The target was a C-type lysozyme inhibitor domain-containing protein: MIRHAAIFLLVSLCTACGSYKAVRPSAPIPVVAEAETYSVNYEAANGQRITAVYINSNSPMTVELRQGNTVESLKQIQSWAKGVEYSNLSTRWHVQEGFATLTRRGKPIVFTEIIE

The starting nanobody, numbered sequentially rather than by an antibody scheme: EVQLVESGGGVVQPGGSLRLSCAASGFTISDYAMYWYRQAAGIERELIASILPVGITKYVDSVKGRFTISRDNSENTMYLQMNSLRAEDTGLYYCAKRDSAPGGRPPPPRSIKYWGQGTLVTVSS

Folding the sequences together gives this model.
Amino acid sequence: MIRHAAIFLLVSLCTACGSYKAVRPSAPIPVVAEAETYSVNYEAANGQRITAVYINSNSPMTVELRQGNTVESLKQIQSWAKGVEYSNLSTRWHVQEGFATLTRRGKPIVFTEIIE
Amino acid sequence: EVQLVESGGGVVQPGGSLRLSCAASGFTISDYAMYWYRQAAGIERELIASILPVGITKYVDSVKGRFTISRDNSENTMYLQMNSLRAEDTGLYYCAKRDSAPGGRPPPPRSIKYWGQGTLVTVSS
Repeated sequence: MIRHAAIFLLVSLCTACGSYKAVRPSAPIPVVAEAETYSVNYEAANGQRITAVYINSNSPMTVELRQGNTVESLKQIQSWAKGVEYSNLSTRWHVQEGFATLTRRGKPIVFTEIIE
Repeated sequence: EVQLVESGGGVVQPGGSLRLSCAASGFTISDYAMYWYRQAAGIERELIASILPVGITKYVDSVKGRFTISRDNSENTMYLQMNSLRAEDTGLYYCAKRDSAPGGRPPPPRSIKYWGQGTLVTVSS
């Protein structure tokens, strides 16, 4: 789907995108970065599913974990050679290549990326 | 320099077996997710199997139970064991690797950067 719309909203300087009749000298040049916001679908062995929406335009970077009717926002707290860790007060999401580990109340659950 | 070199393709009868190899250089294969793709004539490359750094394997339904992905870390090589081959398995087989995660980011889905040249598998009677 369209992951790049949030990036343009965060810049907040894009006006008259369809016409370009007048562009201020400091107006941002639209750059579509495919990696700024994107979703990854995950599944655990017990059948639980999570859609993780990575928002790399935030500082610190954030992820929204979407599970059923719930949405939980986590902030990046650590990055290292083989992974990125996000957390809030109750939840950790540790992402590695192809999988992520969800930890709540000290109980880890492994979610693997769904192959399409 | 990242390089992937496939081998082991050939001609085989239906029901037969082949083992493909993907020799990797320029990186340690066990540190990354690795993928097998195949391409039949007139079709885009399709992902068929993956192996994660922690050893978890995933397969598309059409090859489940017939194909097994594995790796030998001491040889820096990934394998695809293909059993019970069918005519529809005919195609060019590629191993693949995503780019490294830049700037502390998870890689986007389907972000393959490196491909081998492919090895041809022909299943015919």

All structures and binding effects here were predicted by computation, and none was measured.

The first mutant combined Ala33Lys, Pro53Tyr and Pro108Val, and relative to the starting template, predicted binding deteriorated sharply. In the binder, Ala33 of CDR1 had nestled against the target's Glu97 and hydrogen-bonded to it through the backbone. Pro53 in CDR2 had grazed that glutamate, and Pro108 in CDR3 had rested on target Tyr38. The mutant could not be placed reliably, so crowding around Glu97 was only a possible explanation.

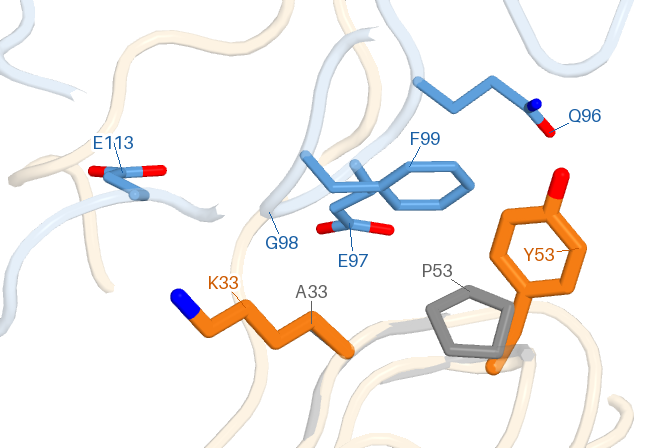
Ala33Lys and Pro53Tyr overlaid on the template's pose near target Glu97 and Phe99, with old side chains gray, new ones orange and target residues blue. In every panel, a dashed line is a polar contact in that particular model; the text follows the consensus of the predictions, so the two can differ.

With Ala33Asn alone, the binder's predicted affinity fell steeply, and no dependable pose emerged. Asparagine is larger and more polar than alanine, which suggested that the close backbone approach to target Glu97 needed a small side chain.

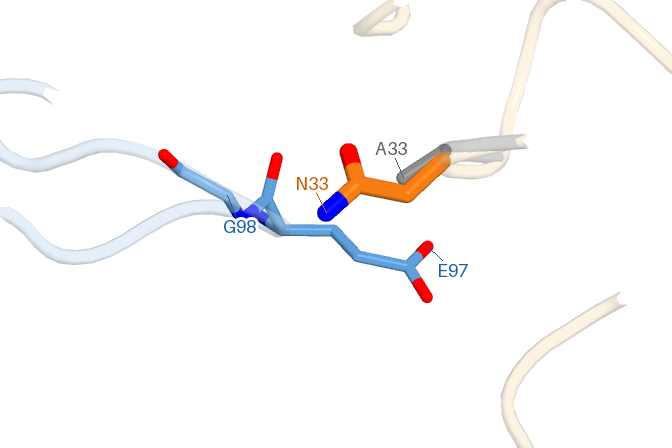
Ala33Asn overlaid on the template's pose beside target Glu97 and Gly98.

When the binder took on Asp31Trp, Arg105Ile and Pro109Ser, its complex was predicted to form far less readily. Asp31 in CDR1 had made a salt bridge with target Lys82. In CDR3, Arg105 had paired with target Glu36, and Pro109 had leaned on target Val40. The swaps removed complementary charges and a rigid ring together, and without a trustworthy pose, none could be singled out.

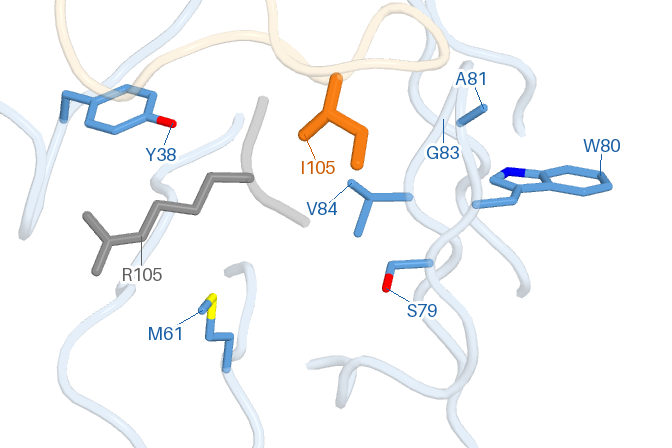
Arg105Ile overlaid on the template's pose near target Tyr38, Met61 and Trp80.

For Arg105Val by itself, predicted binding deteriorated relative to the template. Besides reaching Glu36, the arginine had lain against the target's loop residues Asn56 and Met61. Short, branched and uncharged, valine probably could not do the same work, though its placement was uncertain.

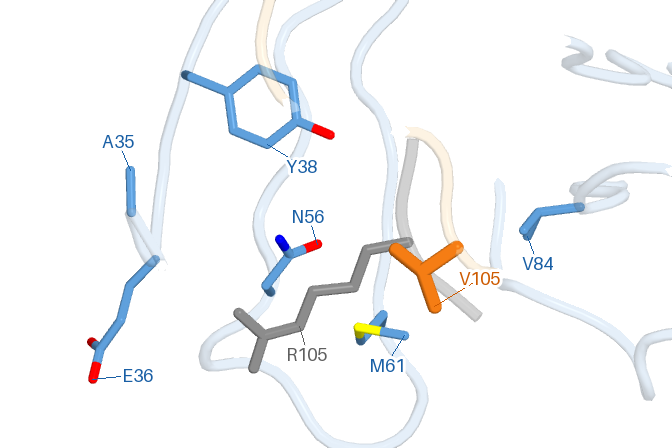
Arg105Val with target Glu36, Asn56 and Met61.

With Asp31Tyr, Pro53Asn and Arg98Val, computed affinity dropped a long way. This mutant gave up the charges that had paired binder Asp31 with target Lys82 and binder Arg98, in CDR3, with target Glu113. It also lost the proline beside target Glu97. The missing salt bridges were a plausible cause, but there was no reliable structure to check.

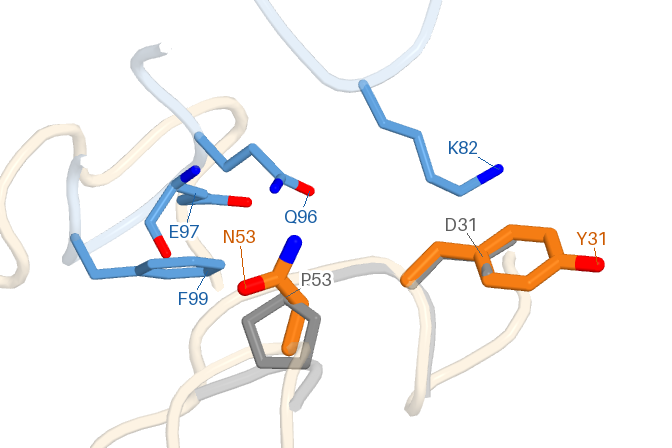
Pro53Asn and Asp31Tyr overlaid on the template's pose near target Lys82, Glu97 and Phe99.

After Val54Ile in CDR2, the complex was expected to form more readily. Both side chains sat against target Phe99, and isoleucine's extra carbon may have fitted the aromatic ring better. The binder also shifted, and its Lys58 gained a hydrogen bond to the backbone of target Glu113, so the benefit need not have been purely local. This mutant became the template.

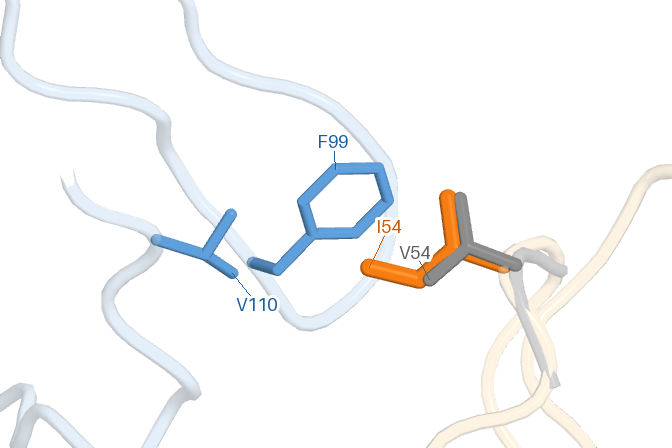
Val54Ile beside target Phe99 and Val110, with the old binder overlaid on the new pose.

For Leu52Ile, Pro53Arg and Arg105Lys together, predicted binding improved over the template. In CDR2, Ile52 stayed on target Gly98 and Phe99 but lost leucine's contact with Thr112, while Arg53 kept a contact with target Phe99 and added a hydrogen bond to Gln96. Lys105 still lay along target Asn56 and Met61, without the salt bridge to Glu36.

Elsewhere, binder Ile54 reached target Val110 and binder Ser100 hydrogen-bonded to target Glu97, though Lys58 lost its new bond to the target backbone. No single swap could take the credit, and all three were carried forward.

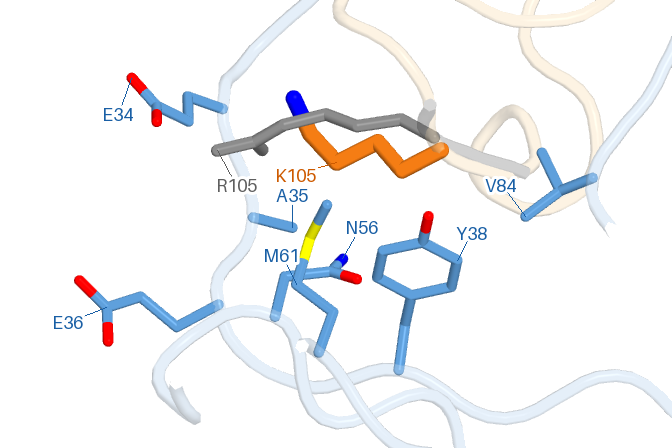
Arg105Lys with target Glu36, Tyr38, Asn56 and Met61.

With Arg53Leu, Lys58Ile and Pro107Ala, modelled affinity fell sharply. Lys58 in CDR2 had made a salt bridge with target Glu43 and a hydrogen bond to Thr112, whereas isoleucine kept only the greasy contact with target Ile115. Leu53 stayed on target Phe99 but could not hydrogen-bond to Gln96. In CDR3, Ala107 merely brushed target Tyr38 and Val40, and binder Pro109 came away from Val40. The lost polar contacts seemed the likeliest cost.

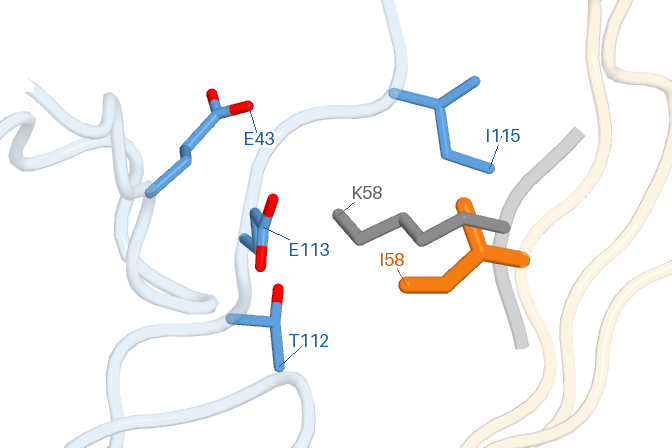
Lys58Ile with target Glu43, Thr112, Glu113 and Ile115.

When CDR3 received Arg98His, Gly104Leu and Ile112Trp, the complex was predicted to form much less readily, with no convincing pose. Histidine, shorter and mostly neutral, was an unlikely substitute in the salt bridge to target Glu113. Leucine may have strained the loop where Gly104's backbone had bonded to target Gln76. The binder's Ile112 had made no consistent contact, so its part was unclear.

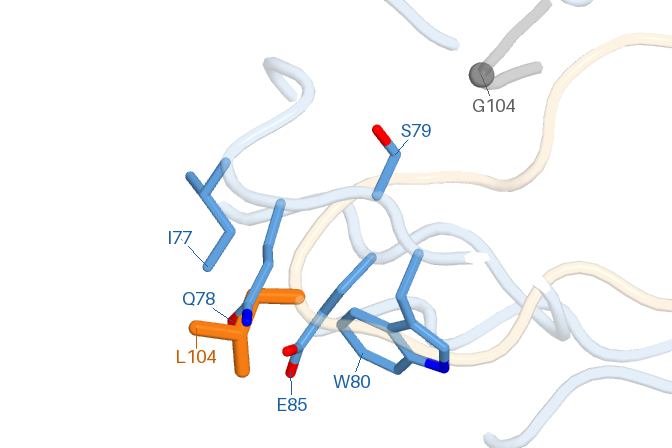
Gly104Leu overlaid on the template's pose near target Gln78, Ser79 and Trp80.

For Arg53Pro, which restored the starting residue, predicted binding improved on the template. Arginine's contacts with target Gln96 and Phe99 gave way to proline resting on Glu97. Binder Ile54 left target Val110, but Ile52 picked up target Thr112 and Lys58 regained its bond to the backbone of target Glu113. Proline's ring may have held CDR2 in a shape worth more than arginine's hydrogen bond. This became the template, and it implied that the earlier triple mutant owed its gain to Leu52Ile, Arg105Lys or both.

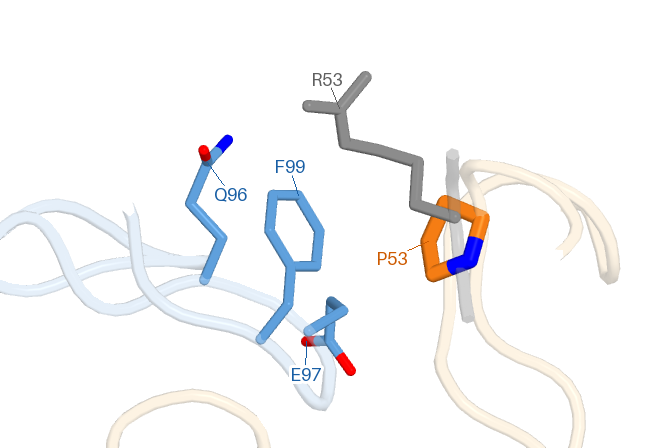
Arg53Pro with target Gln96, Glu97 and Phe99.

With Arg110Asn in CDR3, predicted affinity stayed about where it was. The arginine had only skimmed Glu116 at the end of the target chain, and asparagine found no steady partner, while binder Val60 gained a contact with target Ile115. Position 110 appeared to matter little, and the swap was not kept.

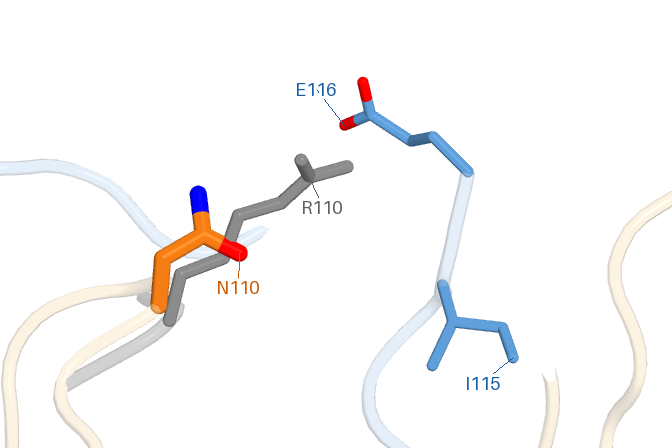
Arg110Asn near target Ile115 and Glu116.

After Arg98Tyr, the complex was expected to form far less readily, and the binder could not be positioned with confidence. Tyrosine has no positive charge to offer target Glu113. Unlike the valine and histidine tried here, it came alone, giving the clearest sign that this salt bridge mattered, though the ring's bulk may also have hurt.

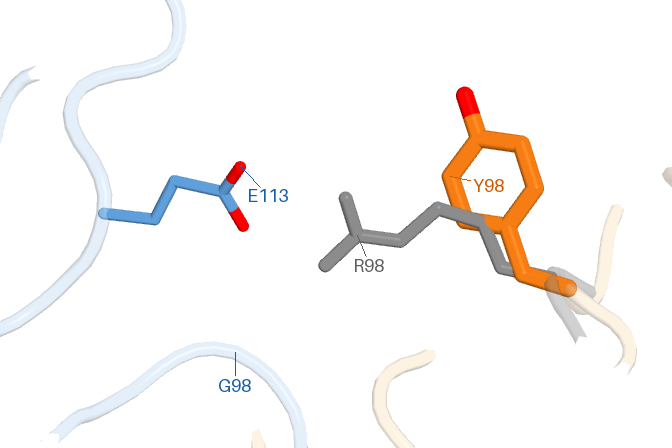
Arg98Tyr overlaid on the template's pose near target Gly98 and Glu113.

For Ile52Leu, Lys58Thr and Lys105Arg, computed binding deteriorated greatly against the template. Leu52 and Arg105 touched the same target residues as the side chains they replaced, and the arginine did not recover its bridge to Glu36. Thr58 kept target Ile115 but lost Glu43, Thr112 and Glu113, while binder Tyr32 and Ser100 slipped off target Lys82. Suspicion again fell on losing Lys58, although the other swaps also undid a favorable pair.

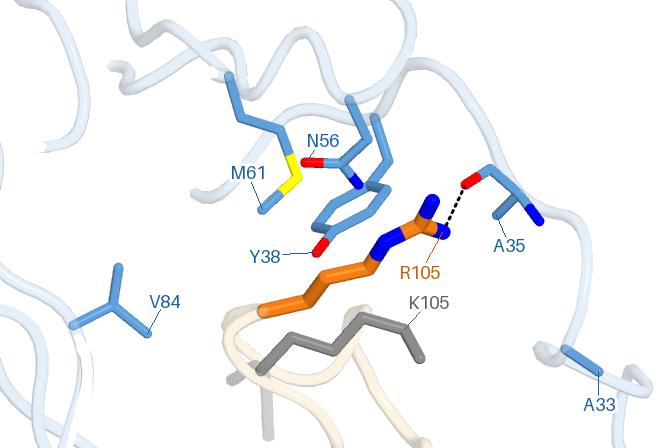
Lys105Arg near target Tyr38, Asn56 and Met61, with the old binder overlaid on the new pose.

With Tyr35Asn in CDR1, predicted affinity fell steeply. The tyrosine had only just reached target Glu113, and asparagine made no lasting contact. The larger change came nearby, where binder Tyr32 and Ala33 lost their hold on target Glu97, backbone hydrogen bond included. The aromatic ring may have been propping CDR1 in place despite touching so little of the target.

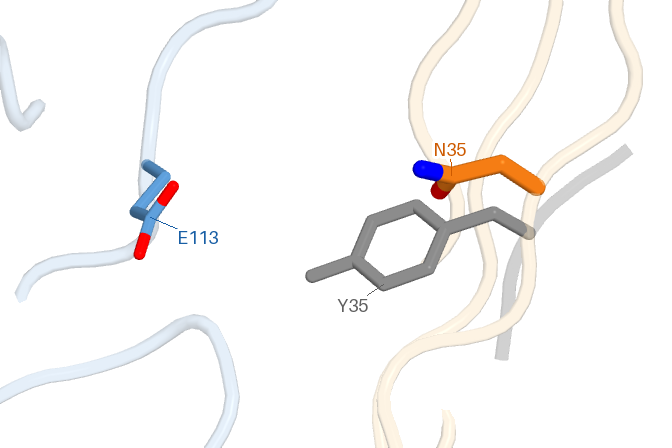
Tyr35Asn beside target Glu113.

When the binder took on Tyr32Lys, Gly104Tyr and Lys105Phe, its complex was predicted to form much less readily. In CDR1, Lys32 kept target Glu97 but lost Lys82, perhaps because like charges repel. Tyr104 preserved the backbone bond to target Gln76, and Phe105 held target Met61 but not Asn56. The pose shifted too, separating binder Pro53 from target Glu97 and binder Ser100 from target Lys82, and breaking Lys58's bond to the target backbone. The losses could not be pinned on one swap.

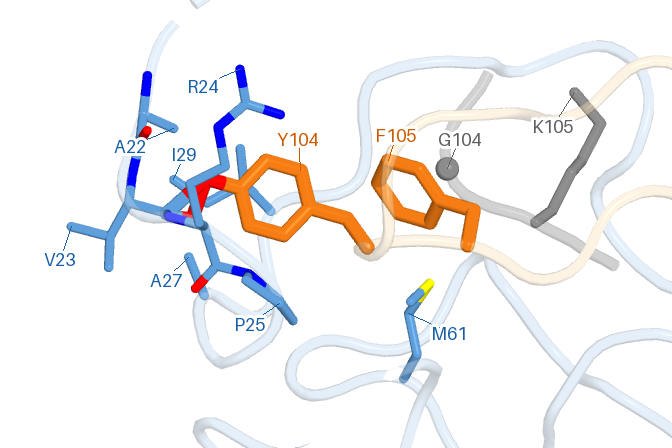
Lys105Phe and Gly104Tyr near target Arg24, Ile29 and Met61, with the old binder overlaid on the new pose.

The best design overall was the template left by Arg53Pro. It differed from the start by Leu52Ile, Val54Ile and Arg105Lys, and was predicted to bind far better, with a confidently modelled interface.

Its sequence: EVQLVESGGGVVQPGGSLRLSCAASGFTISDYAMYWYRQAAGIERELIASIIPIGITKYVDSVKGRFTISRDNSENTMYLQMNSLRAEDTGLYYCAKRDSAPGGKPPPPRSIKYWGQGTLVTVSS

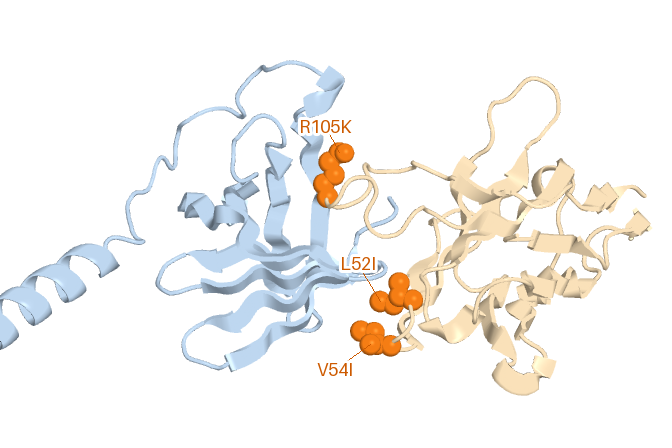
The whole final complex, with the target pale blue, the binder pale orange and the side chains that differ from the start as orange spheres.

Against this target, the predictions favored matched charges around a hydrophobic patch. The binder's Arg98 paired with target Glu113, and its Lys58 reached target Glu43, Thr112 and the Glu113 backbone. Binder Asp31 complemented target Lys82, although, like Lys58, it was changed only in combinations. In CDR2, isoleucines at 52 and 54 suited target Phe99, with proline preferred to arginine between them. In CDR1, the preference was for a small Ala33 against target Glu97 and an aromatic Tyr35 as its apparent support.

In CDR3, the favored arrangement laid a long, flexible, positive side chain at 105 along target Asn56 and Met61. Binder Gly104 bonded to target Gln76, and prolines 106, 108 and 109 covered the target's strands around Tyr38 and Val40, while position 110 tolerated asparagine. The predictions argued against enlarging binder residue 33, shrinking 35, or trading the long positive side chains at 58, 98 and 105 for neutral ones.